# Editing a minibinder against a gammaproteobacterial N-acetyltransferase

The target is an N-acetyltransferase from Gammaproteobacteria.

Target sequence: METGYEDIYADEPYFDIEVQEQRVLLHMLYVPPHKRKLGLGHALFLKLLSELPPTIEYIRLRSAELGSGCTMSFWQSLGFTSAYTNCDPEDEGKILHLAVNGFALPPVEALCDNEERHHIFD

Starting binder: PSARDIVKELLRKYKNPQDVYILLYPIYRELRKISPEAEEIGKELLRAIVELAGMPPRYYNVVQ

The predicted pose of the binder on its target:
Amino acid sequence: METGYEDIYADEPYFDIEVQEQRVLLHMLYVPPHKRKLGLGHALFLKLLSELPPTIEYIRLRSAELGSGCTMSFWQSLGFTSAYTNCDPEDEGKILHLAVNGFALPPVEALCDNEERHHIFD
Amino acid sequence: PSARDIVKELLRKYKNPQDVYILLYPIYRELRKISPEAEEIGKELLRAIVELAGMPPRYYNVVQ
């Protein structure tokens, strides 16, 4: 096996989230290429749901496009819907959210104005 | 070498900038565990890929 170089590439599925007062930003949900197409992404998302604090009202993410294709259909199959309307489908149109813990989603119009300035480190 | 130089080299090697982001994200996670200074280096790497590749300003996920 290769040396510490492989320690940089996660060999196991993982997620990375940012927990805010009423929402979670899902920054990464990763399945290694050799473990894909086995339902592990779905299972990992269910694990994330089970770990959410009960005060969280929705999850927000940006559907990424992989070298192997778009992930939009995966997120939509989990119930995610667009957080913005009347927007660029290649930019804000890929920002999705999902209500959790029995809450309702925030108004879409309110998220549009605030979310377009949300950067990974701001 | 700077974060920008590292990312430029990775972008020459990998055609899809999102693959570079996916490869760098675990590095950021490990740096985050070490110290606030190391975490900032990881953020600089991720910020550099977003800037150099003209990627949208936020990436939240990667899936199979």
């Amino acid at each position: 096996m290769e040396t510490g170089y492989e320690d940089i590439y996660a060999d196991e599925p993982y997620f990375d989230i940012e927990v805010q007062e009423q929402r979670v930003l899902l920054h990464m949900l990763y399945v290694p290429p050799h473990k894909r197409k086995l339902g592990l992404g779905h299972a990992l998302f269910l694990k994330l749901l089970s770990e959410l604090p009960p005060t969280i009202e929705y999850i927000r993410l940006r559907s990424a496009e992989l070298g192997s294709g778009c992930t939009m259909s995966f997120w939509q199959s989990l119930g995610f819907t667009s957080a913005y309307t009347n927007c660029d489908p290649e930019d804000e149109g890929k920002i999705l959210h999902l209500a959790v813990n029995g809450f309702a989603l925030p108004p879409v119009e309110a998220l549009c104005d605030n979310e377009e300035r949300h950067h990974i480190f701001d | 070498p700077s974060a920008r130089d590292i990312v430029k080299e990775l972008l020459r090697k990998y055609k899809n900038p999102q693959d570079v982001y996916i490869l760098l994200y675990p590095i950021y996670r490990e740096l985050r565990k070490i110290s606030p200074e190391a975490e900032e280096i990881g953020k600089e790497l991720l910020r550099a890929i977003v800037e150099l590749a003209g990627m949208p300003p936020r990436y939240y996920n990667v899936v199979q």

Every structure and every effect on binding here is computed, not measured.

## The second helix and the loop near the target's C-terminus

We begin with N16D/I22D/R47A, which likely disfavors complex formation strongly. In the starting binder, our current lead, Ile22 rests on the target's Tyr30, Arg47 rests on its Phe121, and Asn16 skims its Leu66 and Gly67. The variant has no reliable placement. Putting a carboxylate where a hydrocarbon meets an aromatic ring is plausibly costly, though the three edits cannot be separated.

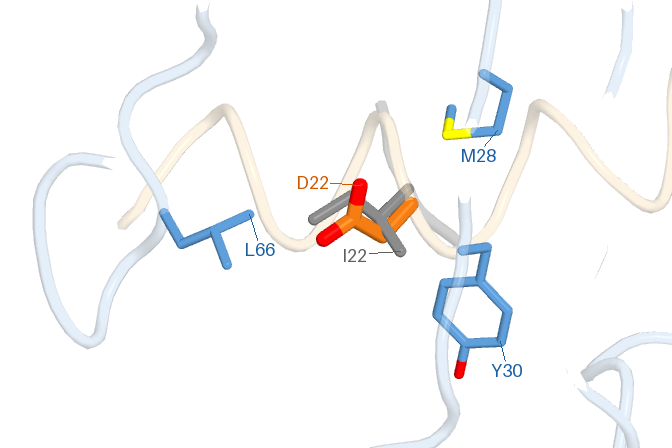
I22D overlaid on the earlier pose near the target's Met28, Tyr30 and Leu66, with the old side chain gray, the new one orange and target residues blue. Here and below, any dashes link polar atoms that lie close in one sampled model; the text follows the consensus of the predictions, so the two can differ.

With Q18R/I27V/P57L, the binder is predicted to associate far less readily than the current lead. The binder's Gln18 lies against the target's Glu65 and hydrogen-bonds to its backbone, while Ile27 and Pro57 make only glancing contact. Arginine beside a glutamate sounds attractive, but the model settles on no dependable complex, so we cannot say what goes amiss.

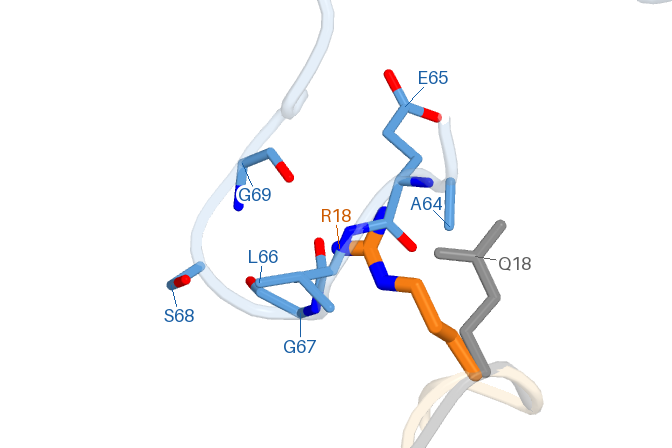
Q18R overlaid on the earlier pose, beside the target's Glu65, Leu66 and Gly67.

Once we make Q18L/L23F/R58E, binding is expected to stay about level. The binder's Leu18 gives up the hydrogen bond but lies against the target's Glu65 and Leu66, and Phe23 meets the target's Ile8 instead of Tyr9. The binder's Glu58 gains a salt bridge to the target's Arg117, yet sits near the like charge of its Asp91. Gains and losses may cancel, and we keep the current lead.

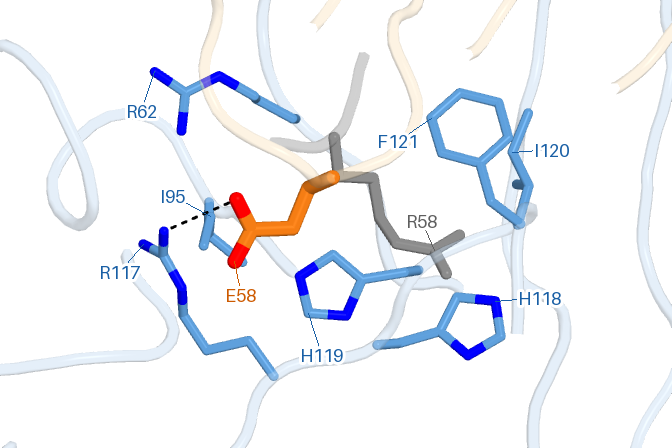
R58E among the target's Arg62, Ile95, Arg117 and His118.

I22M/L46V/Q64R likely disfavors complex formation by a wide margin, and yields no trustworthy pose. In the current lead, Ile22, Leu46 and Gln64 contact the target's Tyr30, Phe121 and Arg36, respectively. Methionine keeps the hydrophobicity but changes the shape, valine shortens the reach, and the new arginine could repel the target's. Any of these might contribute.

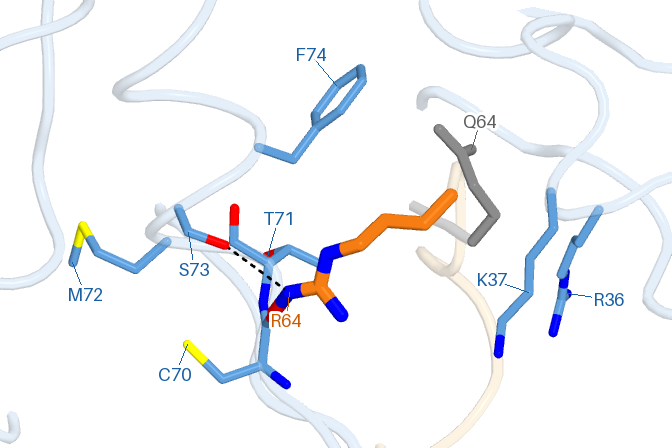
Q64R near the target's Arg36, Lys37 and Thr71.

The L23F/P26Y/R58D variant is modelled as associating much less readily, with its position unresolved. We have already seen Phe23 and an acid at binder position 58 in a neutral variant. Suspicion therefore leans toward the bulky tyrosine replacing Pro26, which only brushes the target's Ala10 and Tyr14, although aspartate need not behave like glutamate.

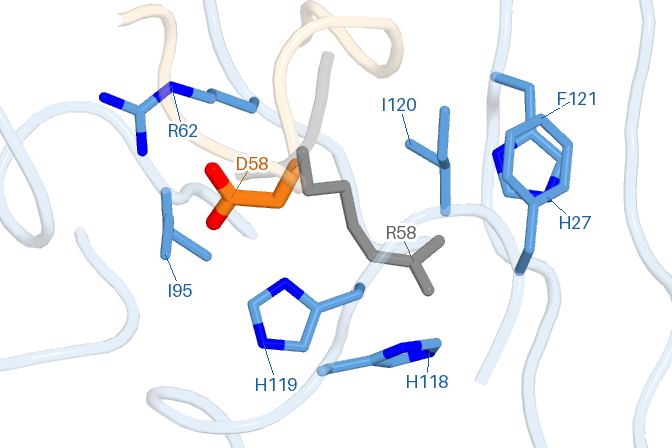
R58D overlaid on the earlier pose, near the target's Arg62, His118 and His119.

For Y14N/Y28L/P57V, we expect binding to decrease, and again the complex is uncertain. The binder's Tyr14 has no lasting contact and its Pro57 just reaches the target's His119. Its Tyr28, however, lies against the target's Phe121, so the loss of that aromatic pairing is a reasonable suspect.

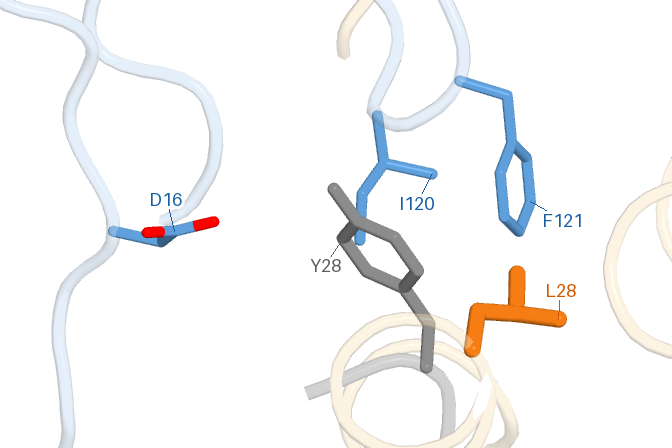
Y28L with the target's Asp16, Ile120 and Phe121.

## The binder's tail and the target's strands

P26N/R58G/N61V likely favors complex formation. Where the binder's proline hardly reached the target's Tyr14, Asn26 now lies against it and forms a hydrogen bond. The binder's Val61 leaves the target's Trp75, which asparagine contacted, to sit on Met28 and pair backbones with His27. Valine suits extended chains, which may help here. The binder's Gly58 stays peripheral, and its Asp19 gains a hydrogen bond to the backbone of the target's Gly67. No edit earns the credit alone, and all three enter the current lead.

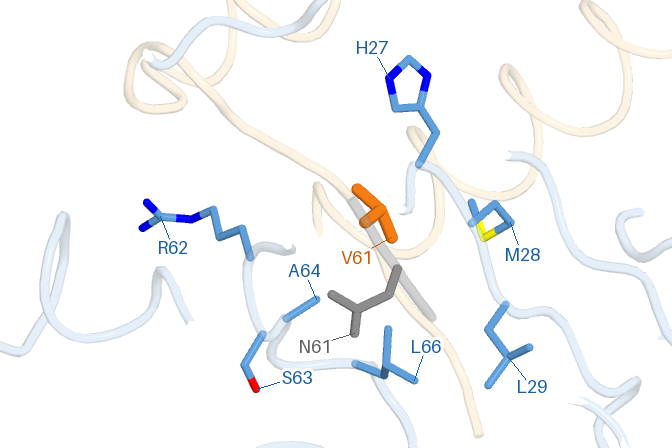
N61V beside the target's His27, Met28 and Leu29.

With Y21N/Y25V/Y60P, association is predicted to be far poorer, and no credible pose emerges. The binder's Tyr21 is marginal, but Tyr25 hydrogen-bonds to the target's Asp16 and covers Met28 and Ile120, while Tyr60 lies on the target's Leu25, His27 and Arg62. Valine has neither tyrosine's reach nor its hydroxyl, and proline restricts the tail's backbone, so there are several plausible costs.

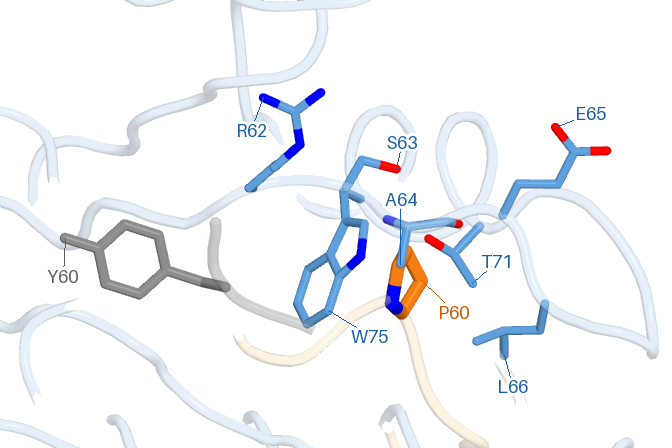
Y60P overlaid on the earlier pose, near the target's Arg62, Ser63 and Ala64.

Turning to Y21W/V50I/P56S, binding is expected to fall. The binder's Trp21 only skims the target's Met28, and Ile50 makes less contact with the target's Phe121 than valine did. Ser56 hydrogen-bonds to the target's Arg62, where proline nestled against both Arg62 and Asp91. The binder shifts, losing its Asp19 hydrogen bond and part of its Tyr60 contact. The new bond apparently does not compensate.

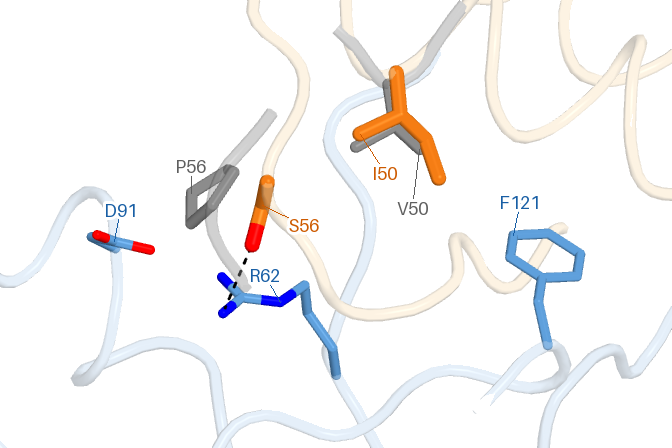
P56S and V50I with the target's Arg62, Asp91 and Phe121.

Q18T/R47Y/Y60D likely disfavors complex formation. The binder's Thr18 meets the target's Leu66 rather than bonding to Glu65. Tyr47 spreads over the target's His119, Ile120 and Phe121, but lacks arginine's hydrogen bond to the Phe121 backbone. Asp60 trades the tyrosine ring for hydrogen bonds to the backbones of the target's His27 and Arg62. Here too the binder moves and its Asp19 bond disappears, so local gains may come at the expense of the overall fit.

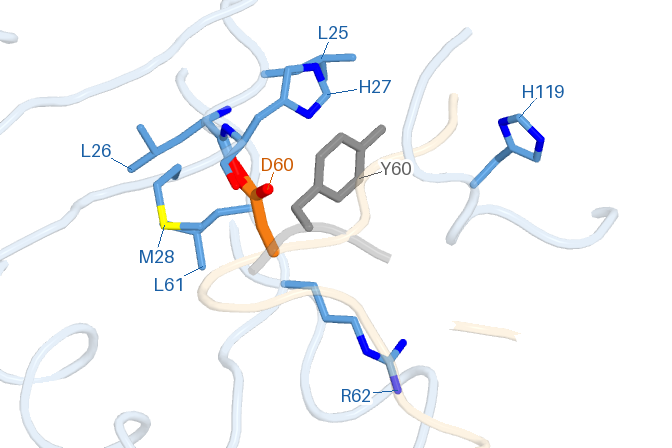
Y60D among the target's His27, Leu61 and Arg62.

The K13M/V62S/V63A variant is predicted to associate far more readily than the current lead. The binder's Val62 sat on the target's Leu26, Leu61 and Trp75; serine instead hydrogen-bonds to the backbone of Leu29 and touches Leu66. The binder's Ala63 keeps its backbone bond to the target's Leu29, but faces Leu29, Phe74 and Trp75 where valine faced Met28, Tyr30 and Leu66. Its Ile22 also gains contact with the target's Met28.

Smaller side chains may let the tail seat more snugly. Binder position 13 has no persistent contact before or after, which points toward the tail edits without proving their role. We carry all three forward.

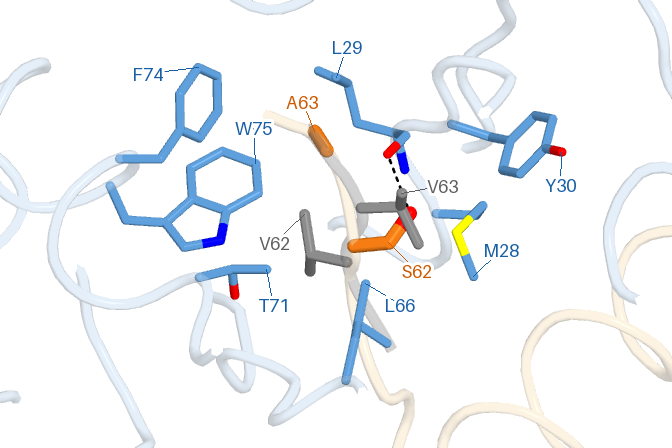
V62S and V63A with the target's Leu29, Leu66, Phe74 and Trp75.

## The rim of the interface and the target's aromatic residues

With N16T/Y21V/I27F in place, binding is expected to drop sharply. In the current lead, Asn16, Tyr21 and Ile27 contact the target's Gly67, Ile120 and Tyr9, respectively. Thr16 and Phe27 find no stable partner, and Val21 only grazes the target's Leu66. The binder's Gln18 also loses its hydrogen bond to the target's Glu65. Together, these modest contacts seem to matter.

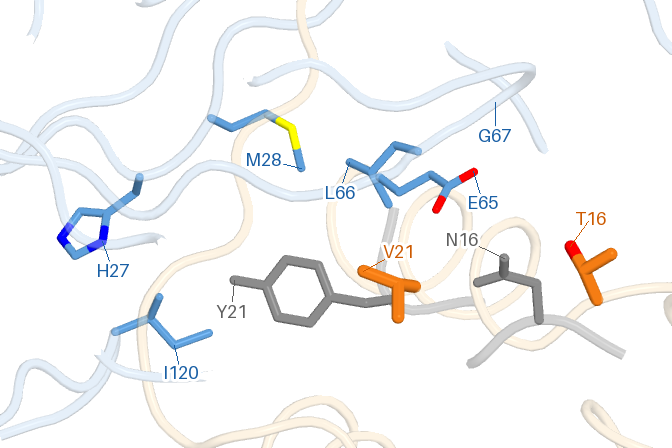
N16T and Y21V near the target's Leu66, Gly67 and Ile120.

Y14R/I27F/A63V likely disfavors complex formation. The binder's Arg14 loses tyrosine's contact with the target's Tyr5, and Phe27 again fails to engage Tyr9. Restoring the binder's Val63 keeps the target's Phe74 and adds Leu66, but forfeits Trp75 and the backbone bond to Leu29. Valine made that bond in an earlier lead, so any preference for alanine probably depends on the neighboring tail residues.

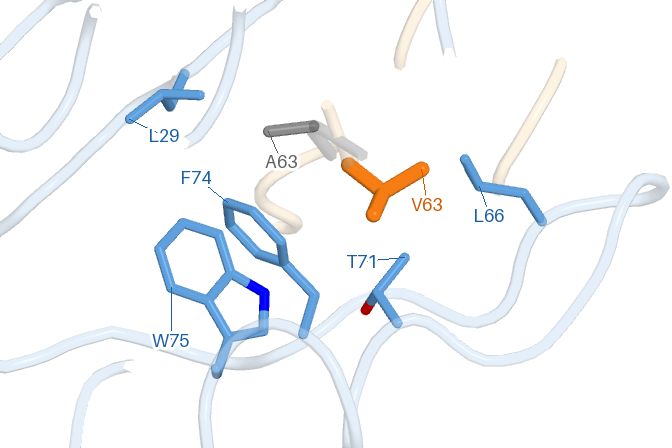
A63V with the target's Leu29, Leu66, Phe74 and Trp75.

For I22T/Y28V/R32V, the model predicts much weaker association and offers no reliable arrangement. The binder's Ile22 now sits among the target's Glu6, Met28, Tyr30 and Leu66, a largely nonpolar patch that threonine would probably fill poorly. The two valines remove the binder's aromatic contact with the target's Phe121 and a salt bridge to its Asp16.

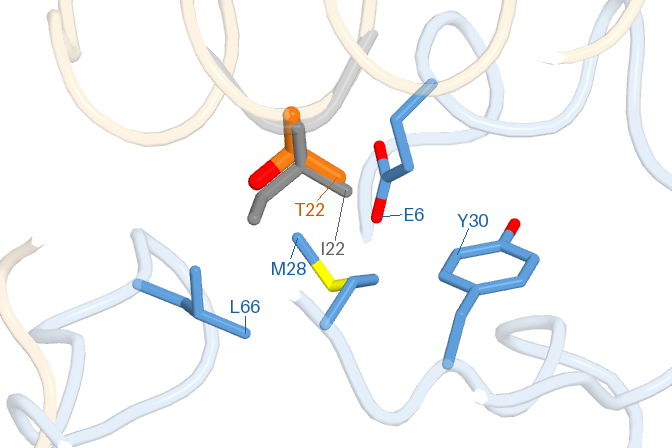
I22T overlaid on the earlier pose, among the target's Glu6, Met28, Tyr30 and Leu66.

Once L23I/Y60D/A63S is introduced, expected binding decreases greatly. The binder's Ile23 keeps the target's Tyr9 but exchanges Tyr5 and Glu6 for Ile8. Asp60 makes only faint contacts where tyrosine lay against the target's Arg62. Ser63 hydrogen-bonds to the target's Arg36, abandoning Leu29, Phe74 and Trp75. A hydroxyl may be poorly suited to the nonpolar site that alanine occupies.

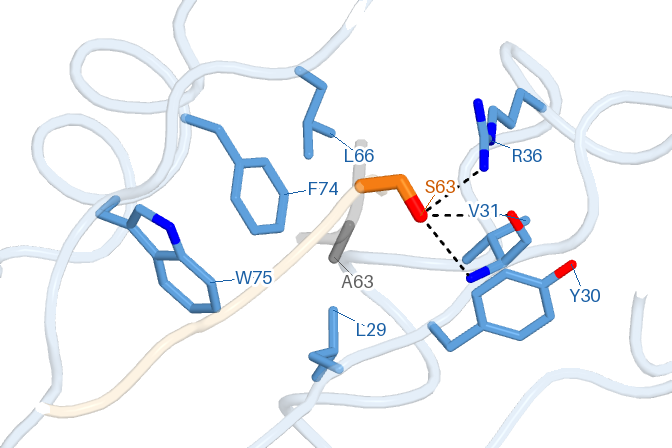
A63S with the target's Leu29, Arg36, Phe74 and Trp75.

## The target's Met28 patch and its surroundings

I22K/G58R/Q64R likely disfavors complex formation heavily, leaving the binder without a convincing placement. Lysine brings charge to the patch around the target's Met28. The binder's Gln64 lies on the target's Thr71 and pairs backbones with Lys37, so arginine there would be near positive neighbors. Arg58 restores a starting residue where glycine only skirts the target's His118 and Ile120.

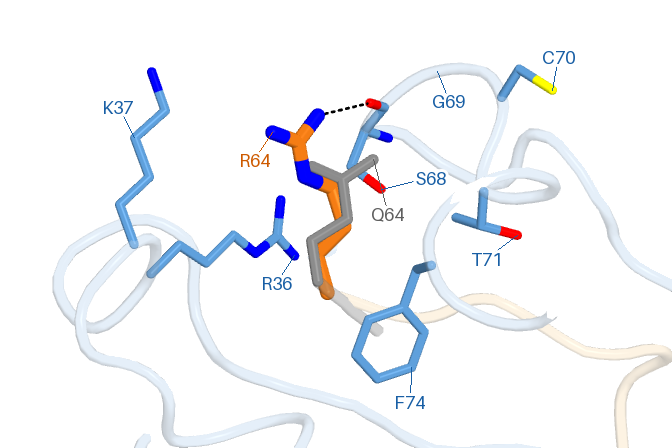
Q64R beside the target's Arg36, Lys37 and Thr71.

The Y14L/N26V/Y59H variant is predicted to associate far less readily, and its pose is indeterminate. Leucine removes the binder ring that meets the target's Tyr5. Valine cannot reproduce the side-chain hydrogen bonding of Asn26, which links to the target's Tyr14 and Glu6 backbone. Histidine may be too short to replace Tyr59, which lies on the target's His27, Ile120 and Phe121 and bonds to the Phe121 backbone.

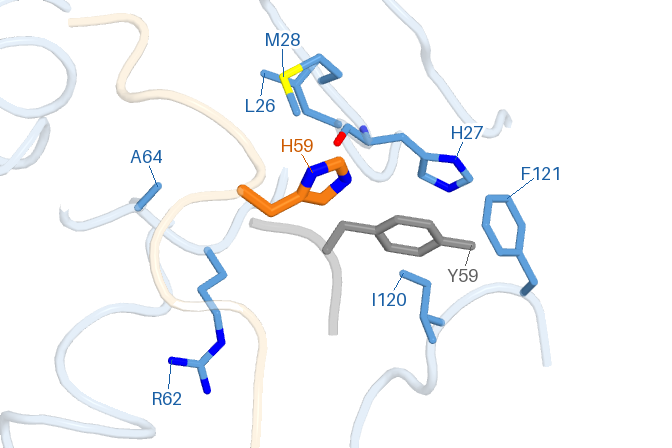
Y59H overlaid on the earlier pose, near the target's His27, Ile120 and Phe121.

With V20L/I22Q/R32Q, binding is expected to decline steeply, again without a dependable structure. The binder's Val20 has no regular partner, so the likelier causes are the glutamines. One puts a polar amide against the target's Met28 and Leu66, and the other removes the charge that pairs the binder's Arg32 with the target's Asp16.

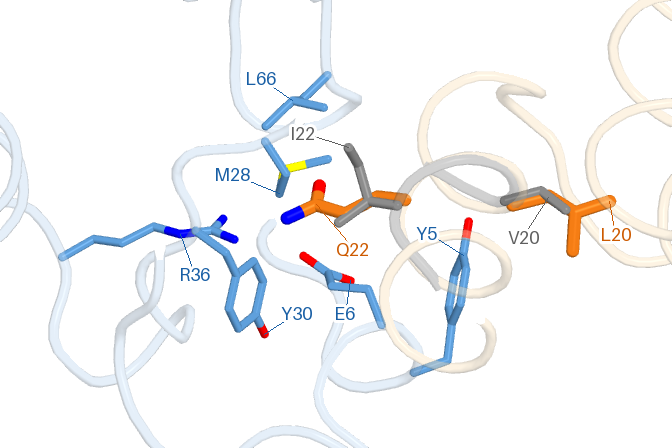
I22Q and V20L overlaid on the earlier pose, with the target's Met28, Tyr30 and Leu66.

## What the target asks of a binder

The best design is the current lead, carrying K13M/P26N/R58G/N61V/V62S/V63A. Its interface is confidently modelled, and its predicted binding is far better than that of the starting binder.

Final binder: PSARDIVKELLRMYKNPQDVYILLYNIYRELRKISPEAEEIGKELLRAIVELAGMPPGYYVSAQ

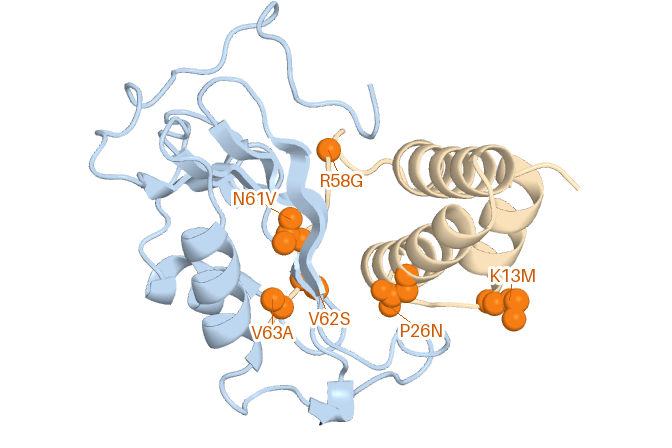
The whole final complex, with the target pale blue, the binder pale orange and side chains that differ from the start as orange spheres.

Because edits always came in groups, these preferences are inferences. The predictions favor a compact binder tail that pairs with the target's backbone: Val61 bonding to the target's Arg62 and Ala64, a small polar Ser62 bonding to its Leu29, and a small nonpolar Ala63 against its Phe74 and Trp75.

On the binder's second helix, they favor a branched, hydrophobic Ile22 against the target's Met28, Tyr30 and Leu66. Every variant replacing it is predicted to bind far worse, even the one with methionine. Nearby, the binder's Leu23 and Ile27 cover the target's Tyr9, Asn26 hydrogen-bonds to its Tyr14, and Tyr25, Arg29 and Arg32 supply a hydroxyl and positive charges for its Asp16. The target's Ile120 and Phe121 appear to suit aromatic partners, here the binder's Tyr21, Tyr28 and Tyr59.

The predictions argue against polar or charged replacements at binder position 22, against shrinking the contacting tyrosines, including Tyr60, and against arginine at position 64 beside the target's Arg36 and Lys37. They favor a new hydrogen bond when the surrounding fit is preserved, and give little support to one gained by displacing the rest of the interface.